# Reading a minibinder interface on a sigma factor

The surface this binder covers is mostly helical, with leucines, isoleucines and aromatic rings set among charged and polar side chains. It belongs to a sigma-70 family RNA polymerase sigma factor from an uncultured Bacteroides species, and the sequence may represent just one domain.

Target: MINLILWRCTKKNLSYQDVEKEYEAADLQDFIDKLINELPLRCQEIFNMSRKQNLSYKEIAQSLQISEKTVENQINTALEYLKKNLLLLIAFM

Starting minibinder, 92 residues: SEEEIVDEGLEPFREVIEEYIENPSTRRVLLEFLEDMKEEVKKVIKRNPEKSKKAIKLLAKIIFIILQYVATSPKGREKAEEALEKFLELLQ

Folding the sequences together gives this model.
């Protein structure tokens, strides 16, 4: 984790003031993205369609030919997984 | 107090969840997510006061990122950005 942070700073050639902003945002976003990548592939697909394509649950369900309830269940399962791991991140501070 | 900053700062995020997360089941999950995170940060404030500001900032950024992922409307995402700005102002 720390080595990745230092590597990012050197690659970006950032000013001193920018380092603290970029460091905090990049680390948290990278951590959450890593957690999403640990989910089952269908769950990742649904989550990315919600975020990247601005699709409603109905539109996602139609695109993947699954029920809206399945989309809802997959999103909520992903959120519970994220919550569990993000609570641990805070707990070890 | 820093616990009051957590409670006051999170209220705009609660409002975004209640108004812009249309699916009732997901809305409930997010509200519980918010409350569980709030309570964990309050434990950090008591346990390790020197890290309070960092923990509070981390909480706000976590909720913001989650809302960017699950809000399905530009208005909801915009309101989440406004909520983050208000929270960070409280920390100054």
């Amino acid at each position: 984790m720390i080595n990745l942070i230092l590597w990012r700073c050197t690659k970006k050639n950032l000013s001193y003031q920018d380092v603290e902003k970029e460091y905090e945002a990049a680390d948290l976003q990278d951590f959450i993205d890593k957690l999403i990548n640990e989910l089952p592939l269908r769950c990742q697909e649904i989550f990315n369609m919600s975020r990247k394509q601005n699709l409603s649950y109905k539109e996602i369900a139609q695109s993947l030919q699954i029920s809206e309830k399945t989309v809802e269940n997959q999103i909520n399962t992903a959120l519970e997984y994220l919550k569990k791991n993000l609570l641990l991140l805070i707990a070890f501070m | 107090s820093e616990e009051e900053i957590v409670d006051e700062g999170l209220e705009p995020f609660r409002e975004v969840i209640e108004e812009y997360i249309e699916n009732p089941s997901t809305r409930r999950v997010l509200l519980e997510f918010l409350e569980d995170m709030k309570e964990e940060v309050k434990k950090v404030i008591k346990r390790n006061p020197e890290k309070s500001k960092k923990a509070i900032k981390l909480l706000a950024k976590i909720i913001f990122i989650i809302l960017q992922y699950v809000a399905t409307s530009p208005k909801g995402r915009e309101k989440a950005e406004e909520a983050l700005e208000k929270f960070l102002e409280l920390l100054q």

Structures and outcomes are computed, not measured: each change in binding reflects how a model rates that variant's predicted interface. Every design makes replacements in the incumbent, the best binder so far, and is compared with it.

## Design 1

Problem: What does Val29→Leu + Glu40→Gln + Lys57→Arg + Val70→Ala do to binder helices 2 and 3?

Solution: The design ranks about level, so the incumbent stays. Leu29 keeps valine's contacts with target Asn76 and Leu79 and reaches Glu80. Gln40 loses target Leu87, Ala70 loses Phe47 and Leu79, and Arg57, like lysine, only grazes Glu24. Gains and losses may offset each other.

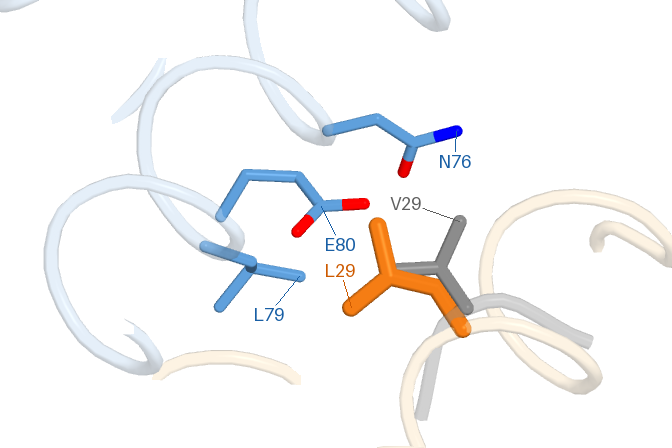
Val29→Leu beside target Asn76, Leu79 and Glu80, with the old side chain gray, the new one orange and target residues blue. Only one of the repeated predictions is pictured each time, with dashes for its possible hydrogen bonds; the text goes by what most predictions agree on, which may be fewer bonds.

## Design 2

Problem: How does Asn23→Gln, a longer amide in a binder loop, fare?

Solution: Predicted binding is essentially unchanged, and the incumbent stands. Glutamine still lies against target Tyr57 and Glu72 but lacks asparagine's hydrogen bond to Glu72, suggesting that this bond is dispensable.

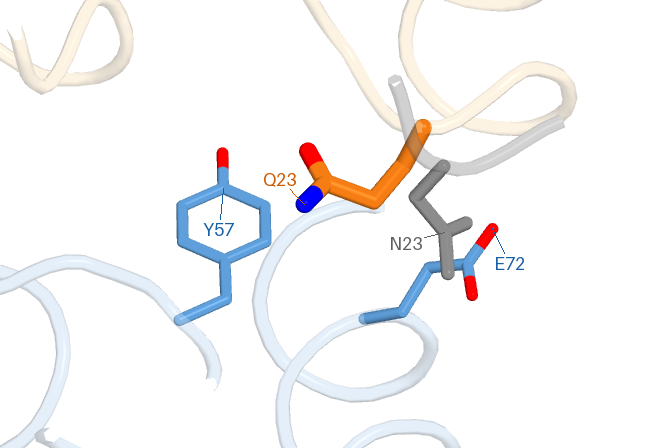
Asn23→Gln with target Tyr57 and Glu72.

## Design 3

Problem: Does Lys51→Leu, removing a charge from a binder loop, matter?

Solution: The modelled interface holds steady, and leucine is not adopted. Both side chains rest on target Met93, so the contact probably relies on hydrocarbon more than charge.

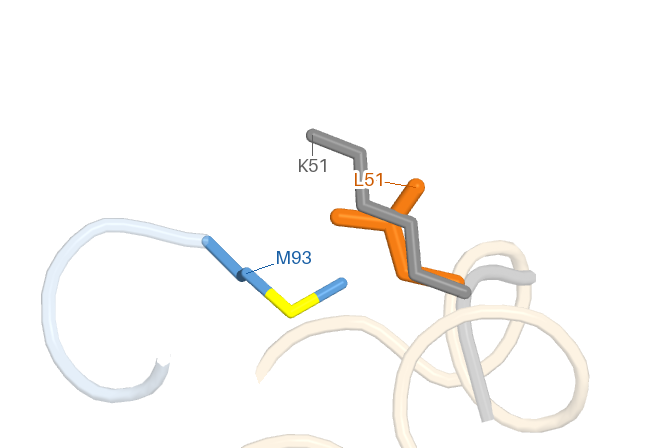
Lys51→Leu with target Met93.

## Design 4

Problem: What follows from Tyr69→Trp in binder helix 3?

Solution: It performs much like the incumbent in silico and is set aside. Tryptophan keeps the packing against target Ile32, Ile36, Phe47 and Arg51, but gives up hydrogen bonds to Gln29, Asp33 and Ser50. Those bonds appear to add little, unless the larger ring compensates.

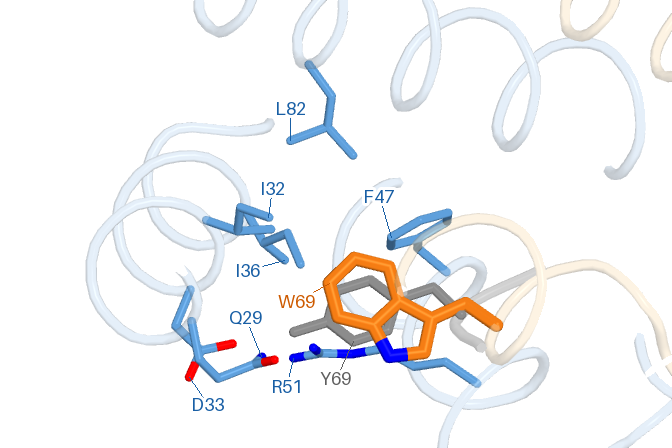
Tyr69→Trp among target Gln29, Ile32, Asp33, Ile36, Phe47 and Arg51.

## Design 5

Problem: How does binder helix 2 respond to Met37→Leu?

Solution: The ranking hardly moves, and methionine stays. Its flexible chain spans target Lys83, Leu86 and Leu87, whereas the shorter, branched leucine meets only Leu87. That reduced hydrophobic contact seems to suffice.

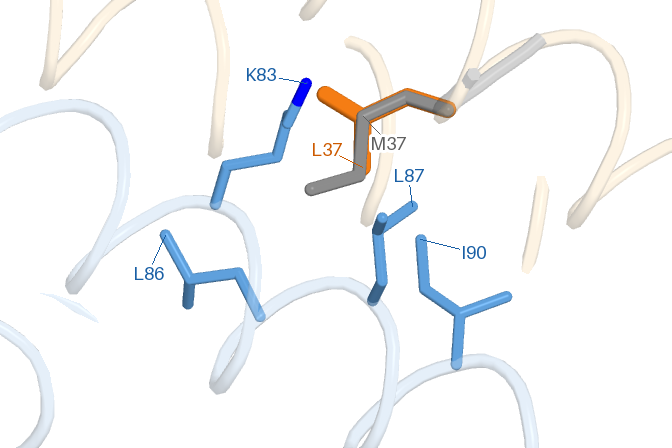
Met37→Leu near target Lys83, Leu86 and Leu87.

## Design 6

Problem: What is the effect of Lys51→Arg + Lys54→Arg + Ile62→Lys + Ile65→Val, in and just before binder helix 3?

Solution: The design ranks worse and is dropped. Arg51 keeps the contact with target Met93, and Arg54 gains a salt bridge to Asp27. However, Lys62 trades target Leu28 and Ile90 for Phe31 and Ile32, while Val65 loses Leu28 and Gln29. A charge among hydrophobic residues and thinner cover of target Leu28 are plausible causes, though neither is isolated.

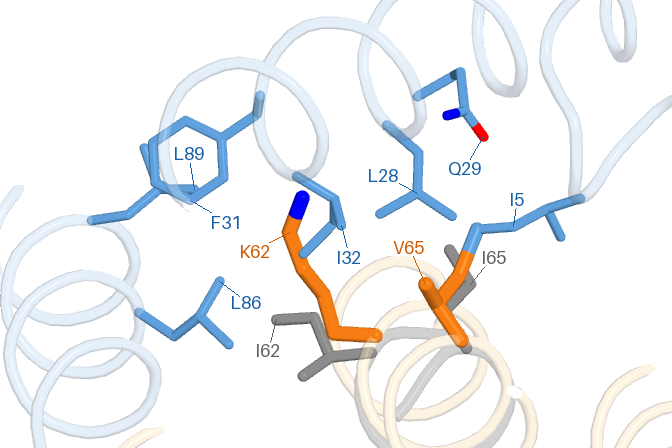
Ile62→Lys + Ile65→Val near target Leu28, Gln29, Phe31, Ile32 and Leu86.

## Design 7

Problem: Where does Ser25→Thr + Glu40→Gln + Gln68→Ile + Tyr69→Trp rank?

Solution: It ranks roughly alongside the incumbent, which remains. Thr25 keeps serine's hydrogen bond to target Glu72 but loses the one to Asn76. Gln40 preserves glutamate's packing, suggesting that the charge is optional. Ile68 gives up a marginal contact with target Arg51, and Trp69 again packs without tyrosine's hydrogen bonds.

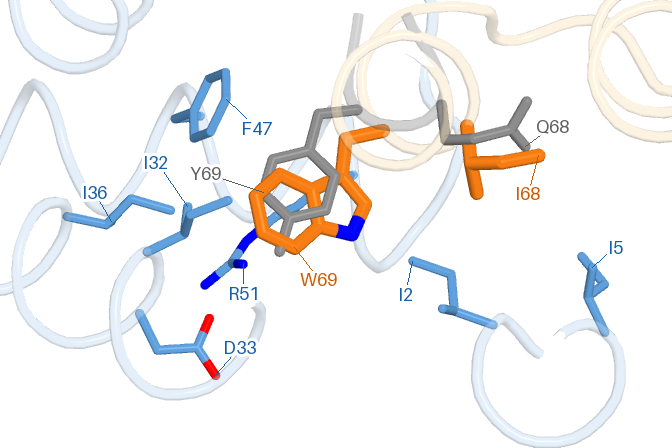
Tyr69→Trp + Gln68→Ile near target Ile32, Asp33, Ile36, Phe47 and Arg51.

## Design 8

Problem: Does moving a side-chain branch with Leu58→Ile in binder helix 3 make a difference?

Solution: No clear change in binding is predicted, so leucine stays. Isoleucine leaves target Leu28 and Leu89 for Met93, and binder Ile66 picks up target Leu82. One set of hydrophobic contacts apparently substitutes for another.

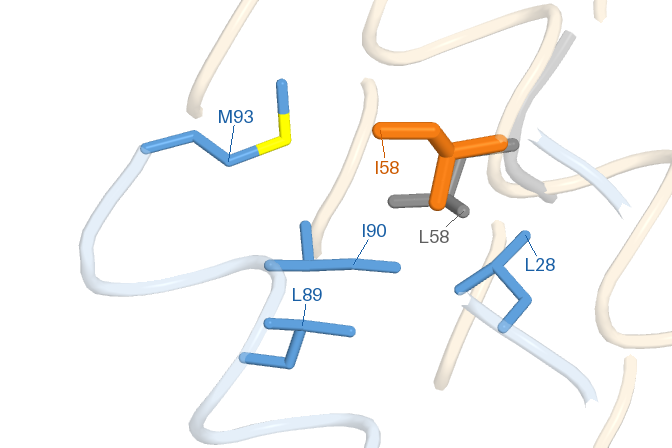
Leu58→Ile among target Leu28, Leu89, Ile90 and Met93.

## Design 9

Problem: What comes of Met37→Ser + Glu40→Asn + Lys51→Pro + Ala55→Leu?

Solution: The modelled interface deteriorates sharply, and the incumbent stays. Met37 and Glu40 together cover target Lys83, Leu86, Leu87, Ile90 and Ala91; their short, polar successors merely brush Leu87. Pro51 loses target Met93, although Leu55 touches it and adds Ile90. Uncovering this hydrophobic stretch is a likely cost, but proline could also disturb the loop.

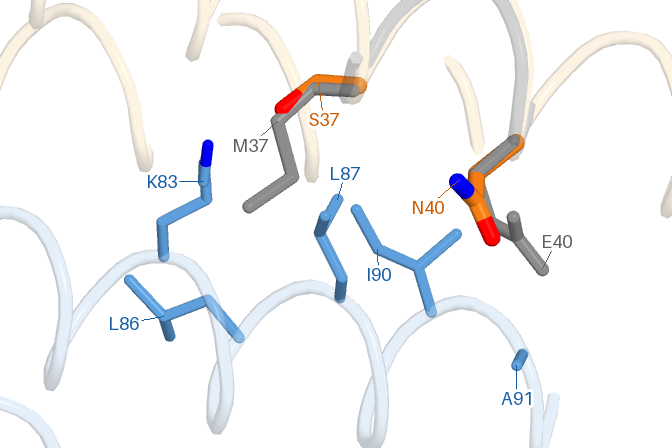
Glu40→Asn + Met37→Ser opposite target Lys83, Leu86, Leu87, Ile90 and Ala91.

## Design 10

Problem: What does an extra carbon from Val44→Ile do in binder helix 2?

Solution: The result is a near tie in silico, and valine remains. Either residue packs against target Ile90. Nearby, binder Lys51 gains a hydrogen bond to the target backbone while binder Arg47 loses one, with no evident net benefit.

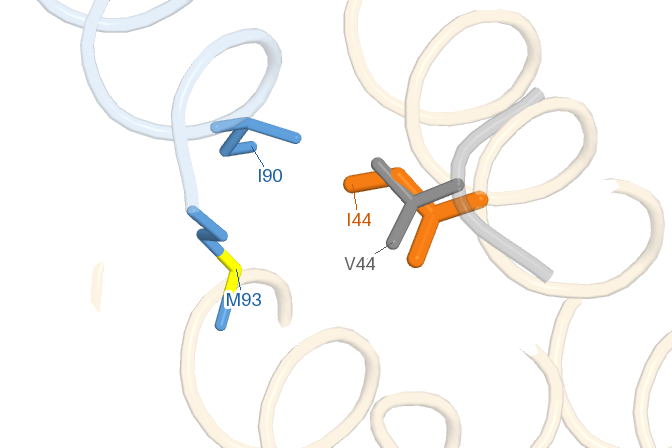
Val44→Ile with target Ile90 and Met93.

## Design 11

Problem: How does Ile62→Val, removing a carbon in binder helix 3, compare?

Solution: It ranks about the same and is not kept. Valine loses target Ile90 but holds Leu28 and Leu86. Unlike the lysine of design 6, it stays nonpolar, which may be why it is tolerated.

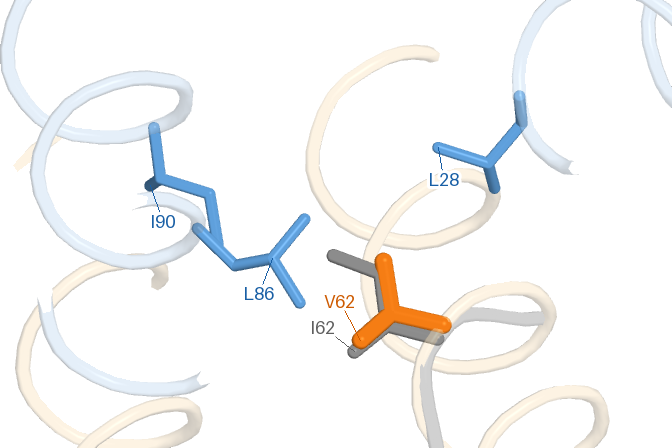
Ile62→Val with target Leu28, Leu86 and Ile90.

## Design 12

Problem: What happens with Thr26→Tyr in binder helix 2?

Solution: This replacement is predicted to impair binding severely and is discarded. Threonine hydrogen-bonds to target Tyr57 and Asn76; tyrosine instead packs against them and against Glu72 and Ile75. Binder Asn23 also loses its hold on target Glu72, suggesting that the bulky ring displaces its neighbors.

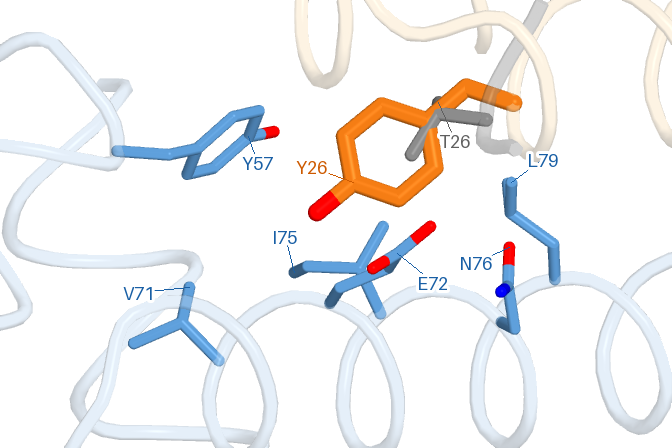
Thr26→Tyr among target Tyr57, Glu72, Ile75 and Asn76.

## Design 13

Problem: What does the shorter side chain of Leu30→Val mean for binder helix 2?

Solution: The modelled interface is about as good as before, and the incumbent holds. Leucine packs against target Leu79, which valine scarcely reaches. Binder Val29 also contacts that residue, perhaps cushioning the loss.

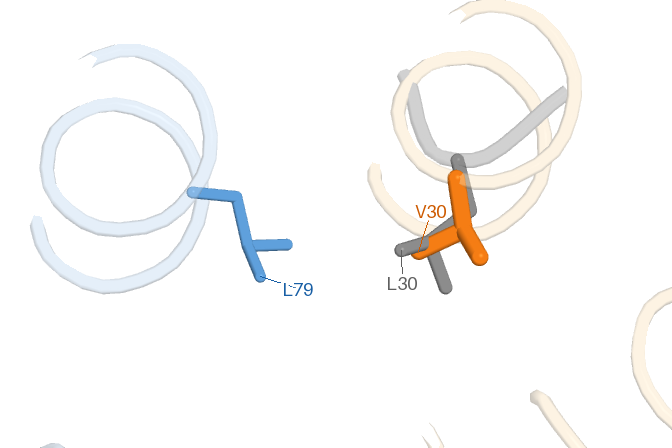
Leu30→Val with target Leu79.

## Design 14

Problem: How does Thr26→Val, exchanging a hydroxyl for a methyl, fare?

Solution: It outperforms the incumbent in silico and takes its place. Valine gives up the hydrogen bonds to target Tyr57 and Asn76 and packs against Tyr57, Glu72 and Ile75. Binder Val70 and Ala71 gain backbone hydrogen bonds to target Tyr57 and Ser50, respectively. Tyrosine also reached target Ile75, so the likely advantage is nonpolar packing without added bulk.

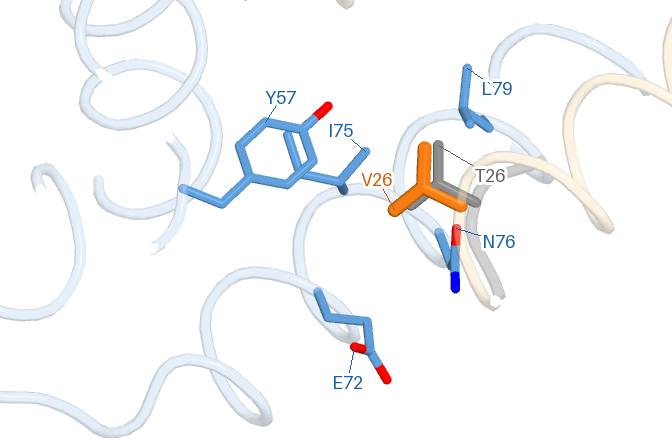
Thr26→Val among target Tyr57, Glu72, Ile75 and Asn76.

## Design 15

Problem: With Val26 in place, what does Leu30→Gln + Arg47→Asn + Tyr69→Phe + Ala71→Gly do?

Solution: The design ranks far worse, leaving the incumbent in place. Gln30 sets a polar group against target Leu79, and Asn47 loses arginine's hydrogen bond to the Ala91 backbone. Phe69 still packs but lacks the incumbent's hydrogen bonds to target Asp33 and Arg51, while Gly71 loses the backbone bond to Ser50. No single cause is isolated, though design 4 argues against blaming tyrosine's hydroxyl alone.

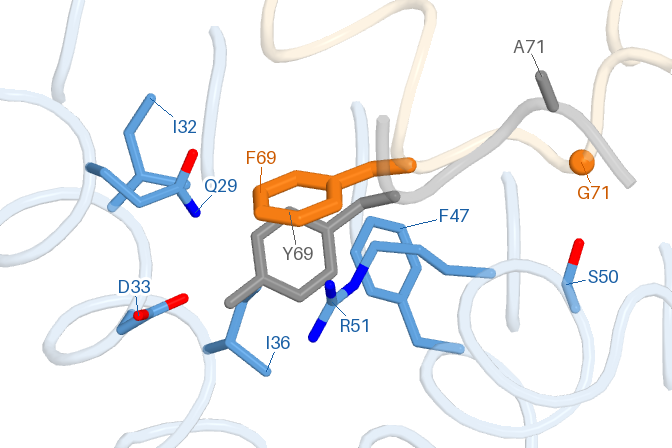
Tyr69→Phe + Ala71→Gly near target Asp33, Ile36, Phe47, Ser50 and Arg51.

## Design 16

Problem: What results from Leu10→Ala + Asn23→Ser + Lys61→Arg + Tyr69→Ser?

Solution: The modelled interface improves, and all four replacements enter the new incumbent. Position 10, in binder helix 1, has no lasting target contact either way. Ser23 preserves the hydrogen bond to target Glu72, and Arg61 packs on Glu24 and Ala25, where lysine only skimmed Ala25 and Leu28.

Ser69 loses target Asp33 and Ile36 but keeps Phe47 and Arg51, and its backbone hydrogen-bonds to Ser50 and Arg51. A small residue may let the chains approach more closely, although the credit belongs to the whole set.

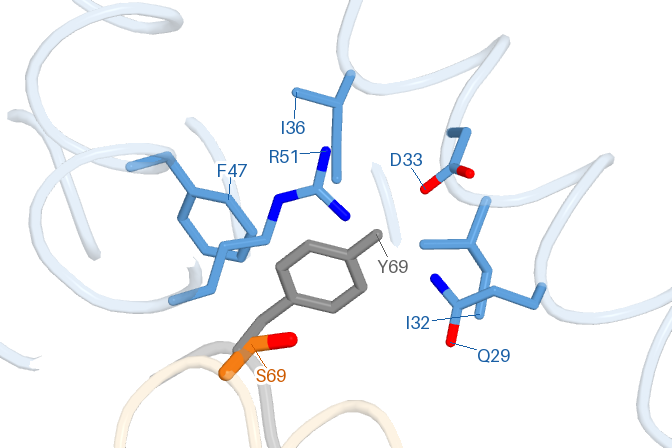
Tyr69→Ser near target Asp33, Ile36, Phe47 and Arg51.

## Design 17

Problem: How does Val29→Thr + Lys38→Arg + Val41→Ala + Val44→Thr, all in binder helix 2, compare?

Solution: Predicted binding stays about level, and the set is not adopted. Thr29 keeps valine's packing and adds a hydrogen bond to target Asn76; position 38 remains out of steady contact. Ala41 largely withdraws from target Ile90, and Thr44 swaps packing on it for a hydrogen bond to its backbone. Binder Leu58 now touches target Ile90, possibly compensating.

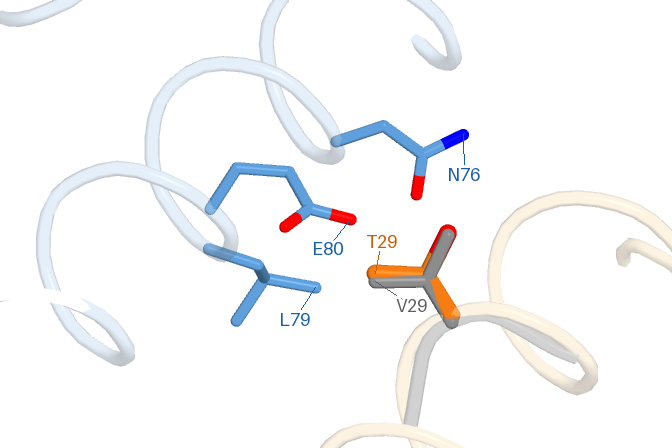
Val29→Thr with target Asn76, Leu79 and Glu80.

## Design 18

Problem: What does Ser23→His change in the loop before binder helix 2?

Solution: The ranking is much the same, so serine stays. Histidine still packs on target Tyr57 and Glu72 but hydrogen-bonds to Glu68 instead of Glu72, which binder Ser25 takes up. This acidic patch seems to accept several polar arrangements.

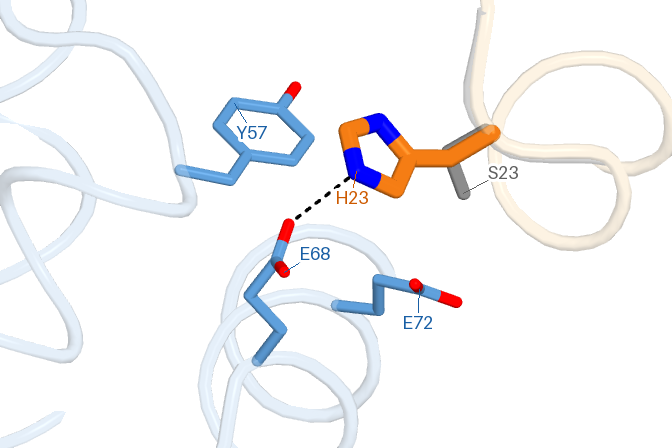
Ser23→His with target Tyr57, Glu68 and Glu72.

## The resulting binder

Design 16 is the best overall. It carries Leu10→Ala + Asn23→Ser + Thr26→Val + Lys61→Arg + Tyr69→Ser, ranks better than the start and has a confidently predicted interface.

Final sequence: SEEEIVDEGAEPFREVIEEYIESPSVRRVLLEFLEDMKEEVKKVIKRNPEKSKKAIKLLARIIFIILQSVATSPKGREKAEEALEKFLELLQ

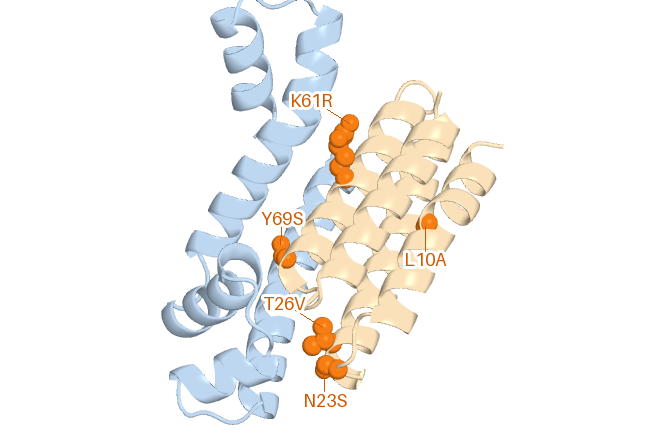
The whole final complex, with the target pale blue, the binder pale orange and side chains that differ from the start as orange spheres.

## What this target wants

The predictions favor a compact, nonpolar side chain at binder position 26, against target Glu72 and Ile75. Valine there is the only gain traced to a single replacement. Nearby, binder position 23 accepts varied polar residues.

Binder helices 2 and 3 carry most of the modelled interface. Positions 29 and 30 cover target Leu79, while Phe33, Met37 and Glu40 follow the target helix from Leu82 to Ala91, and Asp36 forms a salt bridge with target Lys83. Binder position 37 appears to suit a sizeable hydrophobic residue, and 40 a long side chain, charged or not. Aliphatic residues at binder positions 58, 62 and 65 cover target Leu28. Binder position 69 needs no ring: serine with backbone hydrogen bonds belongs to the favored set, as does Arg61.

The predictions argue most directly against a bulky ring at binder position 26. With less certainty, since they come from combined replacements, they also disfavor a charge at 62, short polar residues at 37 and 40 together, and the set that puts glutamine at 30 while removing hydrogen bonds at 47, 69 and 71.